Side-chain changes in a minibinder against a Microbulbifer STAS/SEC14 domain-containing protein

The starting design was a 64-residue minibinder that rested its second strand and second helix against a STAS/SEC14 domain-containing protein from Microbulbifer. All structures and binding outcomes described here were predicted by computer, and none was measured.

Target sequence: MPSSIEPLGEPVQEKAVSFQVRFNAATRVVNIGFFDRVDGAEKHAAVRQVAEKYGHLHPLLVLADVRKADIQMSLEERRALGSYIAHLPGISQGRFAVLHAPEYNANVVIDSAARKEGLALMEFVTEQAAEHWLIGDEH

Starting binder sequence: MSIEEQADELREELGDENYSVEFAEDNGEALFSYRVVDDDDPEGPLEFQEKFRRVVRRVRRRNR

On the binder's strand, Leu31 lay against target Pro102 and Val125, Tyr34 against Val108, and Arg35 against Met122. The beginning of the binder's helix covered target Leu75, Arg79, Val108 and Val109, and its later turns followed the target loop from Glu103 to Asn105. Each design was made from, and compared with, the best one so far, called the parent. Mutations always refer to the binder.

The first design combined A24S, at a residue grazing target Val125 and Thr126, with Y34I, which removed the ring lying on Val108. Predicted binding was essentially unchanged, and the parent was retained. Ser24 kept the marginal contacts, while Ile34 had no stable partner, suggesting that the ring was dispensable in this setting.

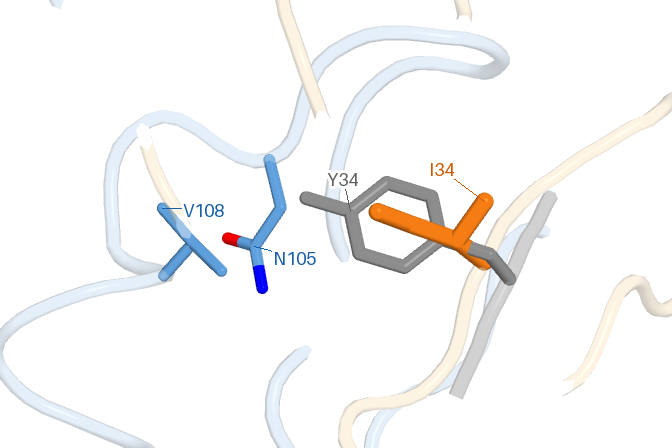
Y34I is shown with the old side chain in gray, the new one in orange, and target Asn105 and Val108 in blue. Here and below, any dashes link polar atoms that lie close in one sampled model; the text goes by what most predictions agree on, which may be fewer bonds.

Q49M and R60L replaced two polar helix residues. Gln49 had touched target Tyr104 and hydrogen-bonded to the Asn105 backbone, and Arg60 had formed a salt bridge with Glu103. The design ranked worse. It could not be placed reliably on the target, plausibly because neither hydrophobic replacement could reproduce those polar interactions.

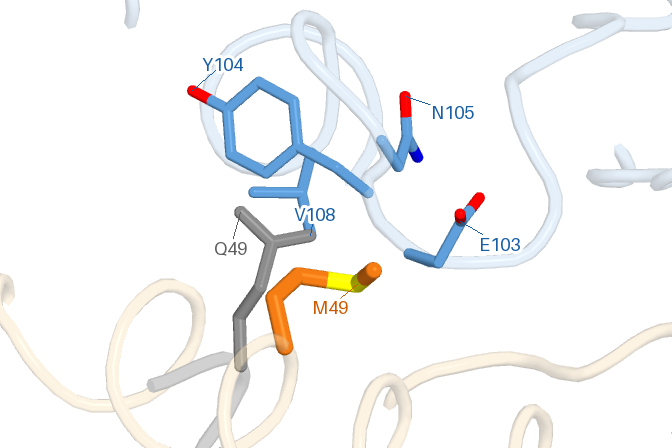
Q49M is shown with target Glu103, Tyr104, Asn105 and Val108.

A24Y enlarged the alanine near target Val125 and Thr126, while Q49I replaced the glutamine bonded to Asn105. Predicted binding was reduced, and the binder's position became uncertain. Either the missing amide or crowding by the tyrosine could have been responsible.

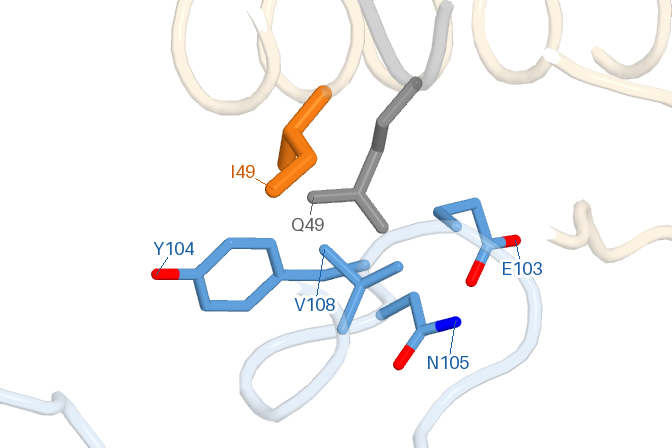
Q49I appears beside target Glu103, Tyr104, Asn105 and Val108.

R35M altered the strand residue on target Met122, and Q49G removed the side chain reaching Tyr104 and Asn105. This pair came out behind in the prediction, without a dependable structure of the complex. Glycine offers no side-chain hydrogen bond and tends to destabilize helices, although the loss of arginine may also have mattered.

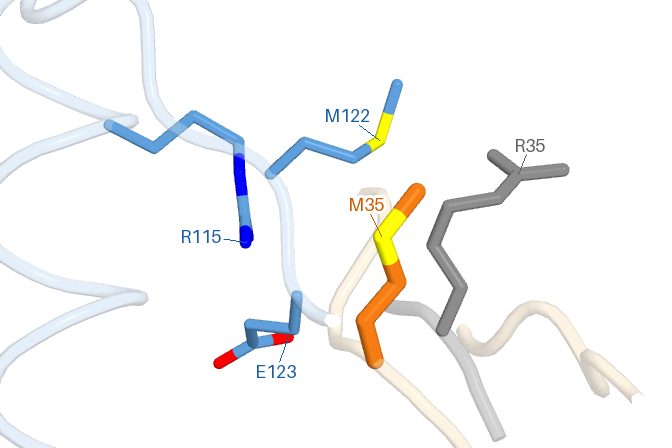
R35M is drawn with target Arg115, Met122 and Glu123.

P45I replaced a helix proline touching target Val108, and R54E reversed a charge outside the interface. The design ranked better and became the parent. Ile45 still met Val108. Elsewhere, binder Arg35 gained a salt bridge with target Glu123 and a hydrogen bond to its backbone, Asp40 reached target Lys116, and Pro42 left target Arg79. Isoleucine may have suited the helix and the hydrophobic surface better, letting the binder settle differently, but neither mutation was tested alone.

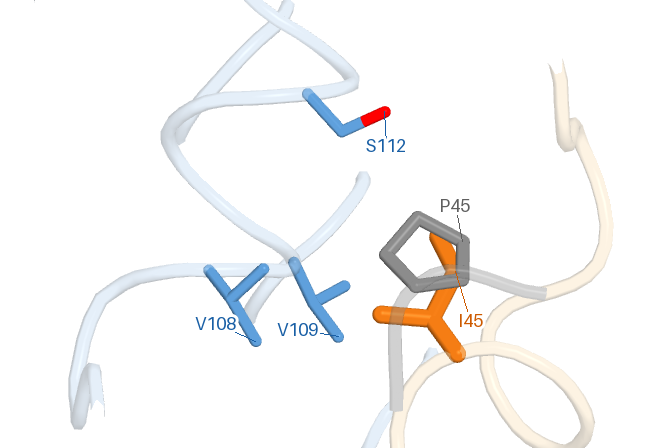
P45I is shown with target Val108, Val109 and Ser112.

E25S changed a first-strand residue with no regular target partner, and F52N replaced a ring resting on target Glu103. Predicted binding fell sharply, and no reliable arrangement emerged. A small polar asparagine probably could not cover the loop as phenylalanine had, though an effect of E25S could not be excluded.

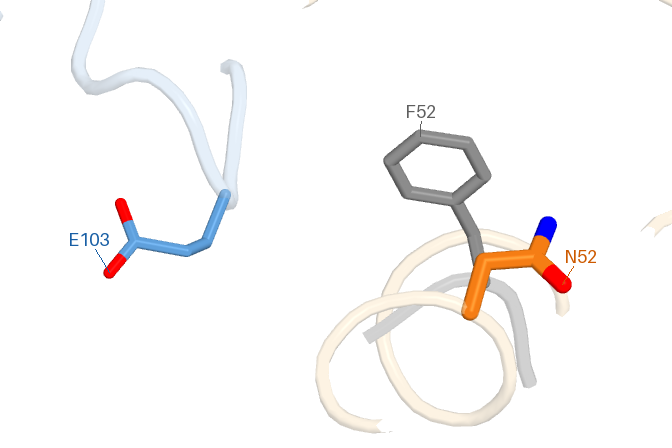
F52N appears next to target Glu103.

F32I changed a strand residue whose backbone hydrogen-bonded to that of target Glu103. The result was expected to be a weaker binder. Ile32 only brushed Pro102 and Glu103, and binder Arg35 lost its interactions with target Met122 and Glu123. The phenylalanine may therefore have helped to position the whole strand.

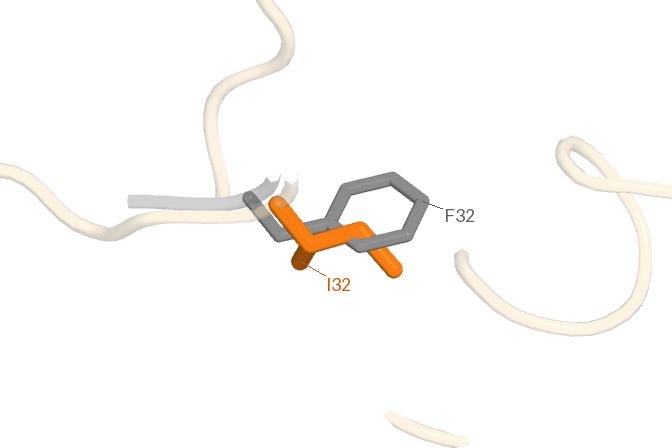
F32I is shown with no target residue near enough to draw.

L31A and V56A shortened side chains that met target Pro102 and Val125, and target Glu103, respectively. The design ranked below the parent. Both alanines kept the same partners, so the contacts alone did not explain the result, although smaller side chains presumably buried less surface.

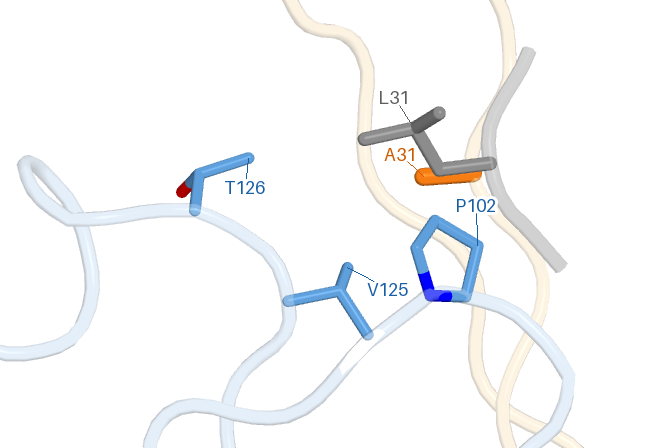
L31A is drawn with target Pro102, Val125 and Thr126.

R35V removed the arginine engaging target Met122 and Glu123, and P42V replaced a proline that now lay on target Leu75 and Val109. This design came out far behind in the prediction and had no well-defined placement. Valine could not supply arginine's polar bonds, and it may also have started the helix less well than proline.

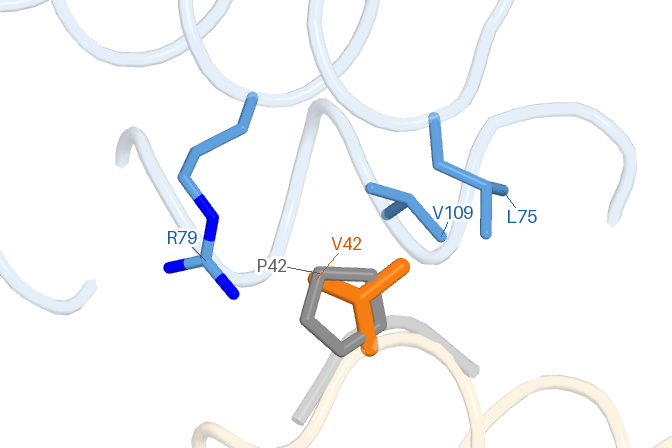
P42V is shown with target Leu75, Arg79 and Val109.

R35H and Q49Y put rings in place of the side chains bonded to the target backbone at Glu123 and Asn105. Predicted binding was greatly reduced. The modelled complex was too uncertain to read, but the rigid rings probably could not match the hydrogen-bond geometry of the flexible originals.

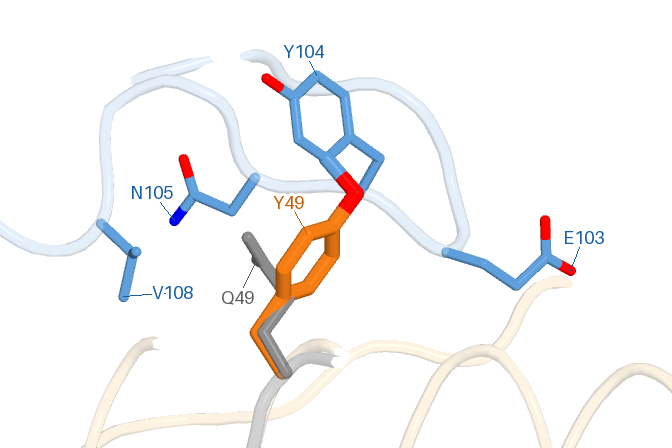
Q49Y appears with target Glu103, Tyr104, Asn105 and Val108.

R60A, made alone, removed the arginine paired with target Glu103. The design ranked worse. Ala60 made no lasting contact, and the salt bridge between binder Arg35 and target Glu123 also disappeared. A long, positively charged side chain thus appeared useful opposite Glu103.

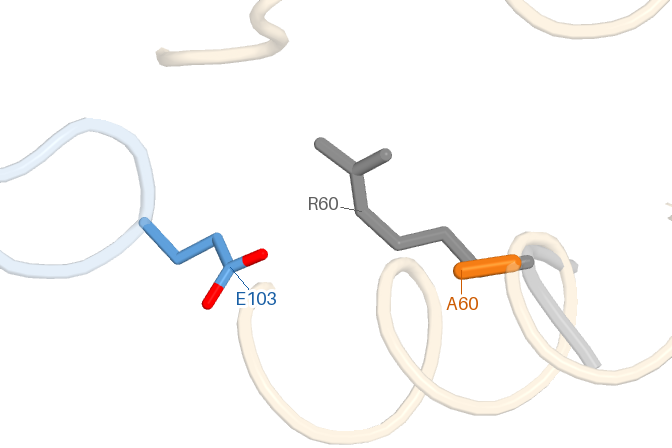
R60A is shown with target Glu103.

D39E lengthened a loop residue skimming target Ser112, and V55I enlarged a helix residue outside the interface. The prediction was about level with the parent's, and neither mutation was kept. Glu39 remained peripheral and Ile55 found no partner, consistent with conservative changes at positions contributing little.

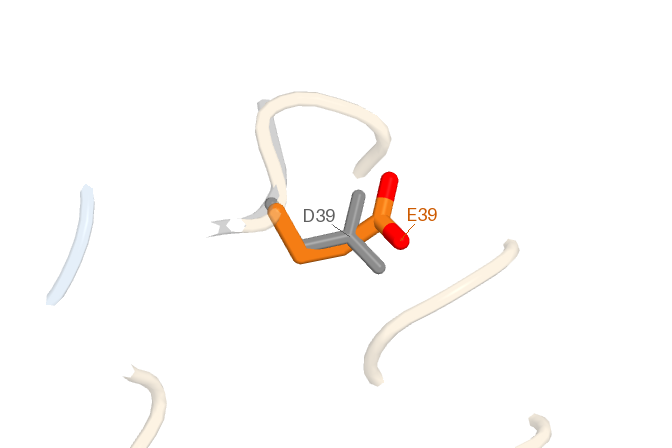
D39E is shown with no target residue within drawing distance.

A24S, near target Val125 and Thr126, was next paired with L31M, at the leucine on Pro102 and Val125. Predicted binding was reduced, and the binder's placement was unresolved. Since A24S had been tolerated in another pairing, a poorer fit of flexible methionine was the likelier, though unproven, explanation.

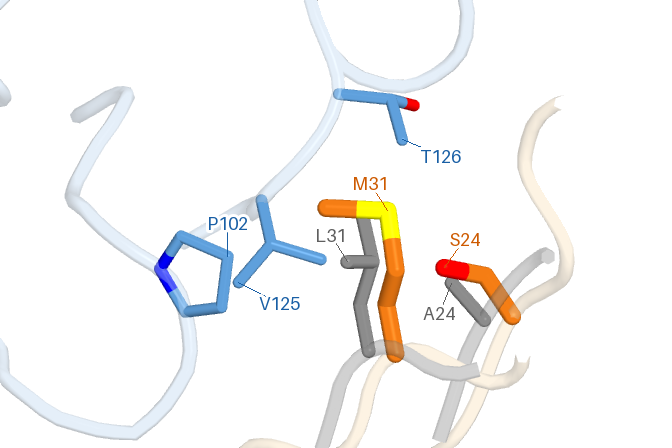
L31M and A24S are drawn with target Pro102, Val125 and Thr126.

P42K and E43L changed the start of the helix, where both original residues touched target Leu75 and the proline also touched Val109. The design came out behind in the prediction. Neither replacement held a contact. Binder Ser33 gained contact with target Pro102 and Tyr34 formed hydrogen bonds with target Asn105, but Arg35 lost its hold on target Met122 and Glu123. The binder seemed to have shifted, perhaps because lysine suited the hydrophobic patch poorly.

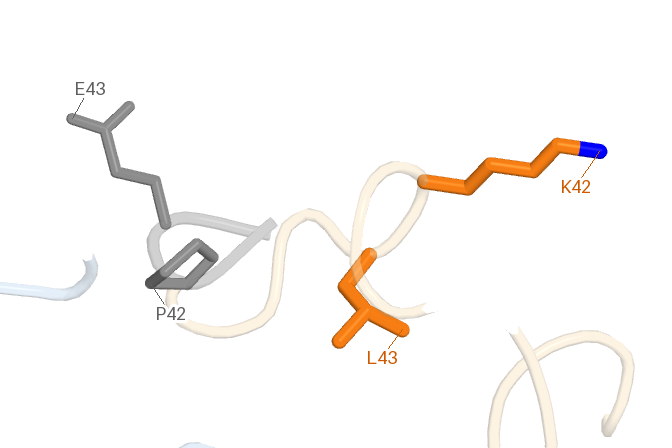
P42K and E43L are shown with the old binder superimposed on the new pose and no target residue close enough to draw.

S33Q lengthened a strand residue that only just reached target His100 and Val125. Predicted binding improved greatly, and this design became the parent. Gln33 hydrogen-bonded to target His100 and the Glu123 backbone and lay against Phe124 and Val125. Its longer reach and its amide, which can both donate and accept hydrogen bonds, apparently outweighed the accompanying loss of the salt bridge from binder Arg35 to Glu123.

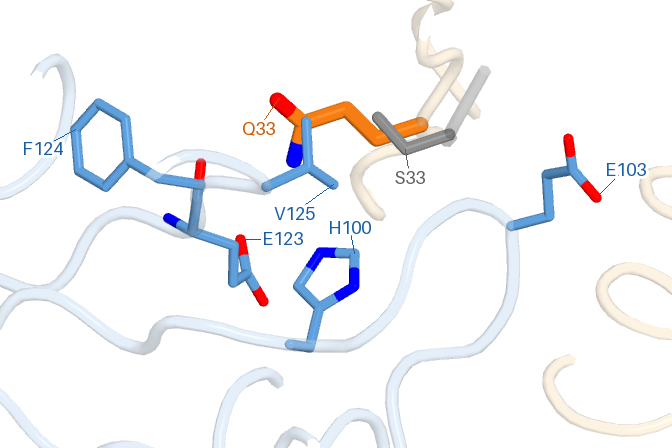
S33Q appears with target His100, Glu103, Glu123, Phe124 and Val125.

D26E and A30P affected the first and second strands, at residues without consistent target contacts. The design ranked better, and both mutations were carried forward. Neither new residue engaged the target, so the contacts offered no explanation. Proline might have stiffened the backbone leading into binder Leu31, but this remained conjecture.

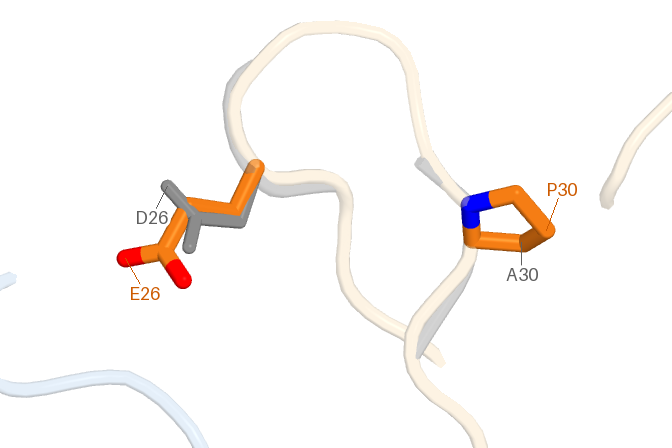
D26E and A30P are shown with no target residue near enough to include.

E43M replaced the glutamate on target Leu75, and Q49M replaced the glutamine touching Tyr104 and bonded to Asn105. The product was expected to be a much weaker binder. Met43 only grazed Leu75, while Met49 met Tyr104, Asn105 and Val108 without the hydrogen bond. Added nonpolar contact seemed a poor substitute for that bond, although E43M may have shared in the loss.

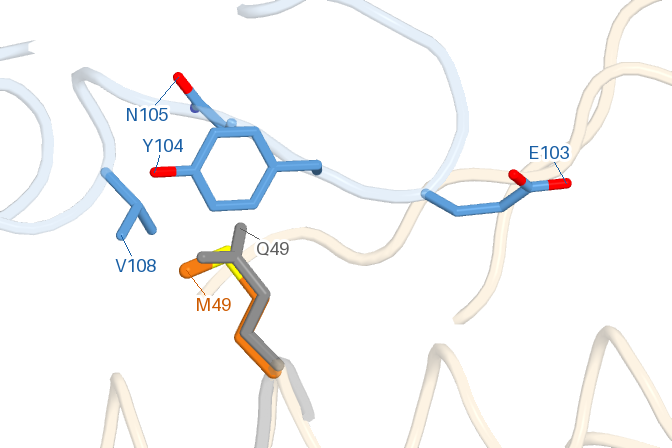
Q49M is drawn beside target Glu103, Tyr104, Asn105 and Val108.

Q33S removed the glutamine bonded to target His100 and Glu123, and R35E reversed the charge beside Met122 and Glu123. The design ranked far worse. Ser33 returned to faint contacts with His100 and Val125, and Glu35 disengaged. Undoing S33Q probably accounted for much of this, and repulsion from target Glu123 may have added to it.

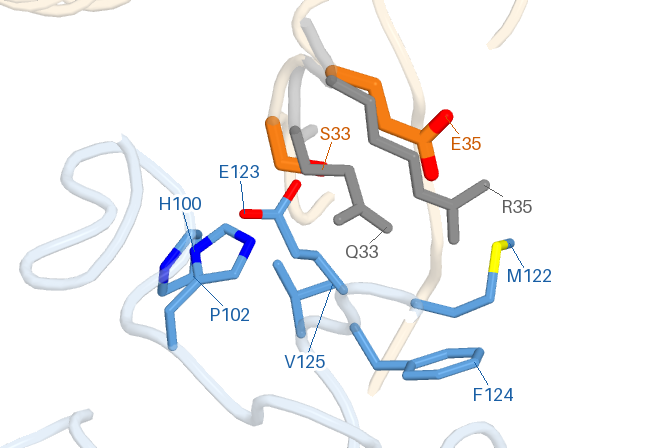
Q33S and R35E appear with target His100, Pro102, Met122, Glu123, Phe124 and Val125.

Y34F removed the hydroxyl from the ring on target Val108, and R53I replaced a helix arginine lying against Glu103. The design came out ahead in the prediction, and both mutations were kept. Phe34 stayed on Val108, while Ile53 touched Tyr104 as well as Glu103. More hydrophobic side chains may have fitted these surfaces better, but their contributions could not be separated.

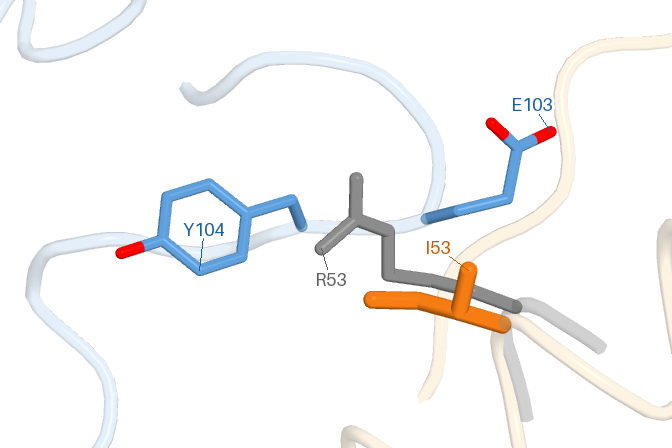
R53I is shown with target Glu103 and Tyr104.

This last design was the best overall and ranked far above the starting design, with a confidently predicted interface. It carried D26E, A30P, S33Q, Y34F, P45I, R53I and R54E.

Final binder sequence: MSIEEQADELREELGDENYSVEFAEENGEPLFQFRVVDDDDPEGILEFQEKFIEVVRRVRRRNR

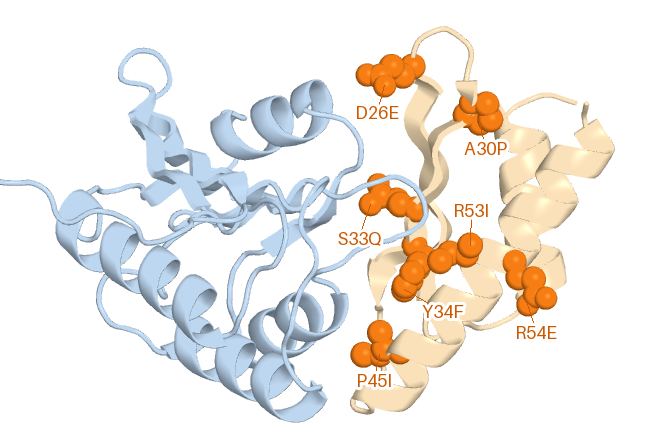
The final complex is shown with the target in pale blue, the binder in pale orange, and side chains differing from the start as orange spheres.

Taken together, the predictions favored a binder that combined hydrogen bonds to the target backbone with neighboring hydrophobic contacts. On the strand, the clearest preference was for Gln33, whose amide reached target His100 and Glu123. Around it, the favored residues were Leu31 on target Pro102 and Val125, Phe32 rather than isoleucine, and a long hydrogen-bond donor, Arg35, at target Glu123. On the helix, they were the amide of Gln49 at target Asn105, the positive charge of Arg60 at target Glu103, and nonpolar Phe52, Ile53 and Val56 along the same loop. Binder Phe34, Pro42, Ile45 and Leu46 gave nonpolar cover to the target patch formed by Leu75, Val108 and Val109.

The predictions disfavored designs that replaced binder Arg35 or Gln49, disturbed Pro42 or Glu43, or shortened the side chains at positions 31, 33, 52, 56 or 60. Single mutations supported these preferences at positions 32, 33 and 60, whereas the others rested on paired mutations or modelled contacts and were less certain.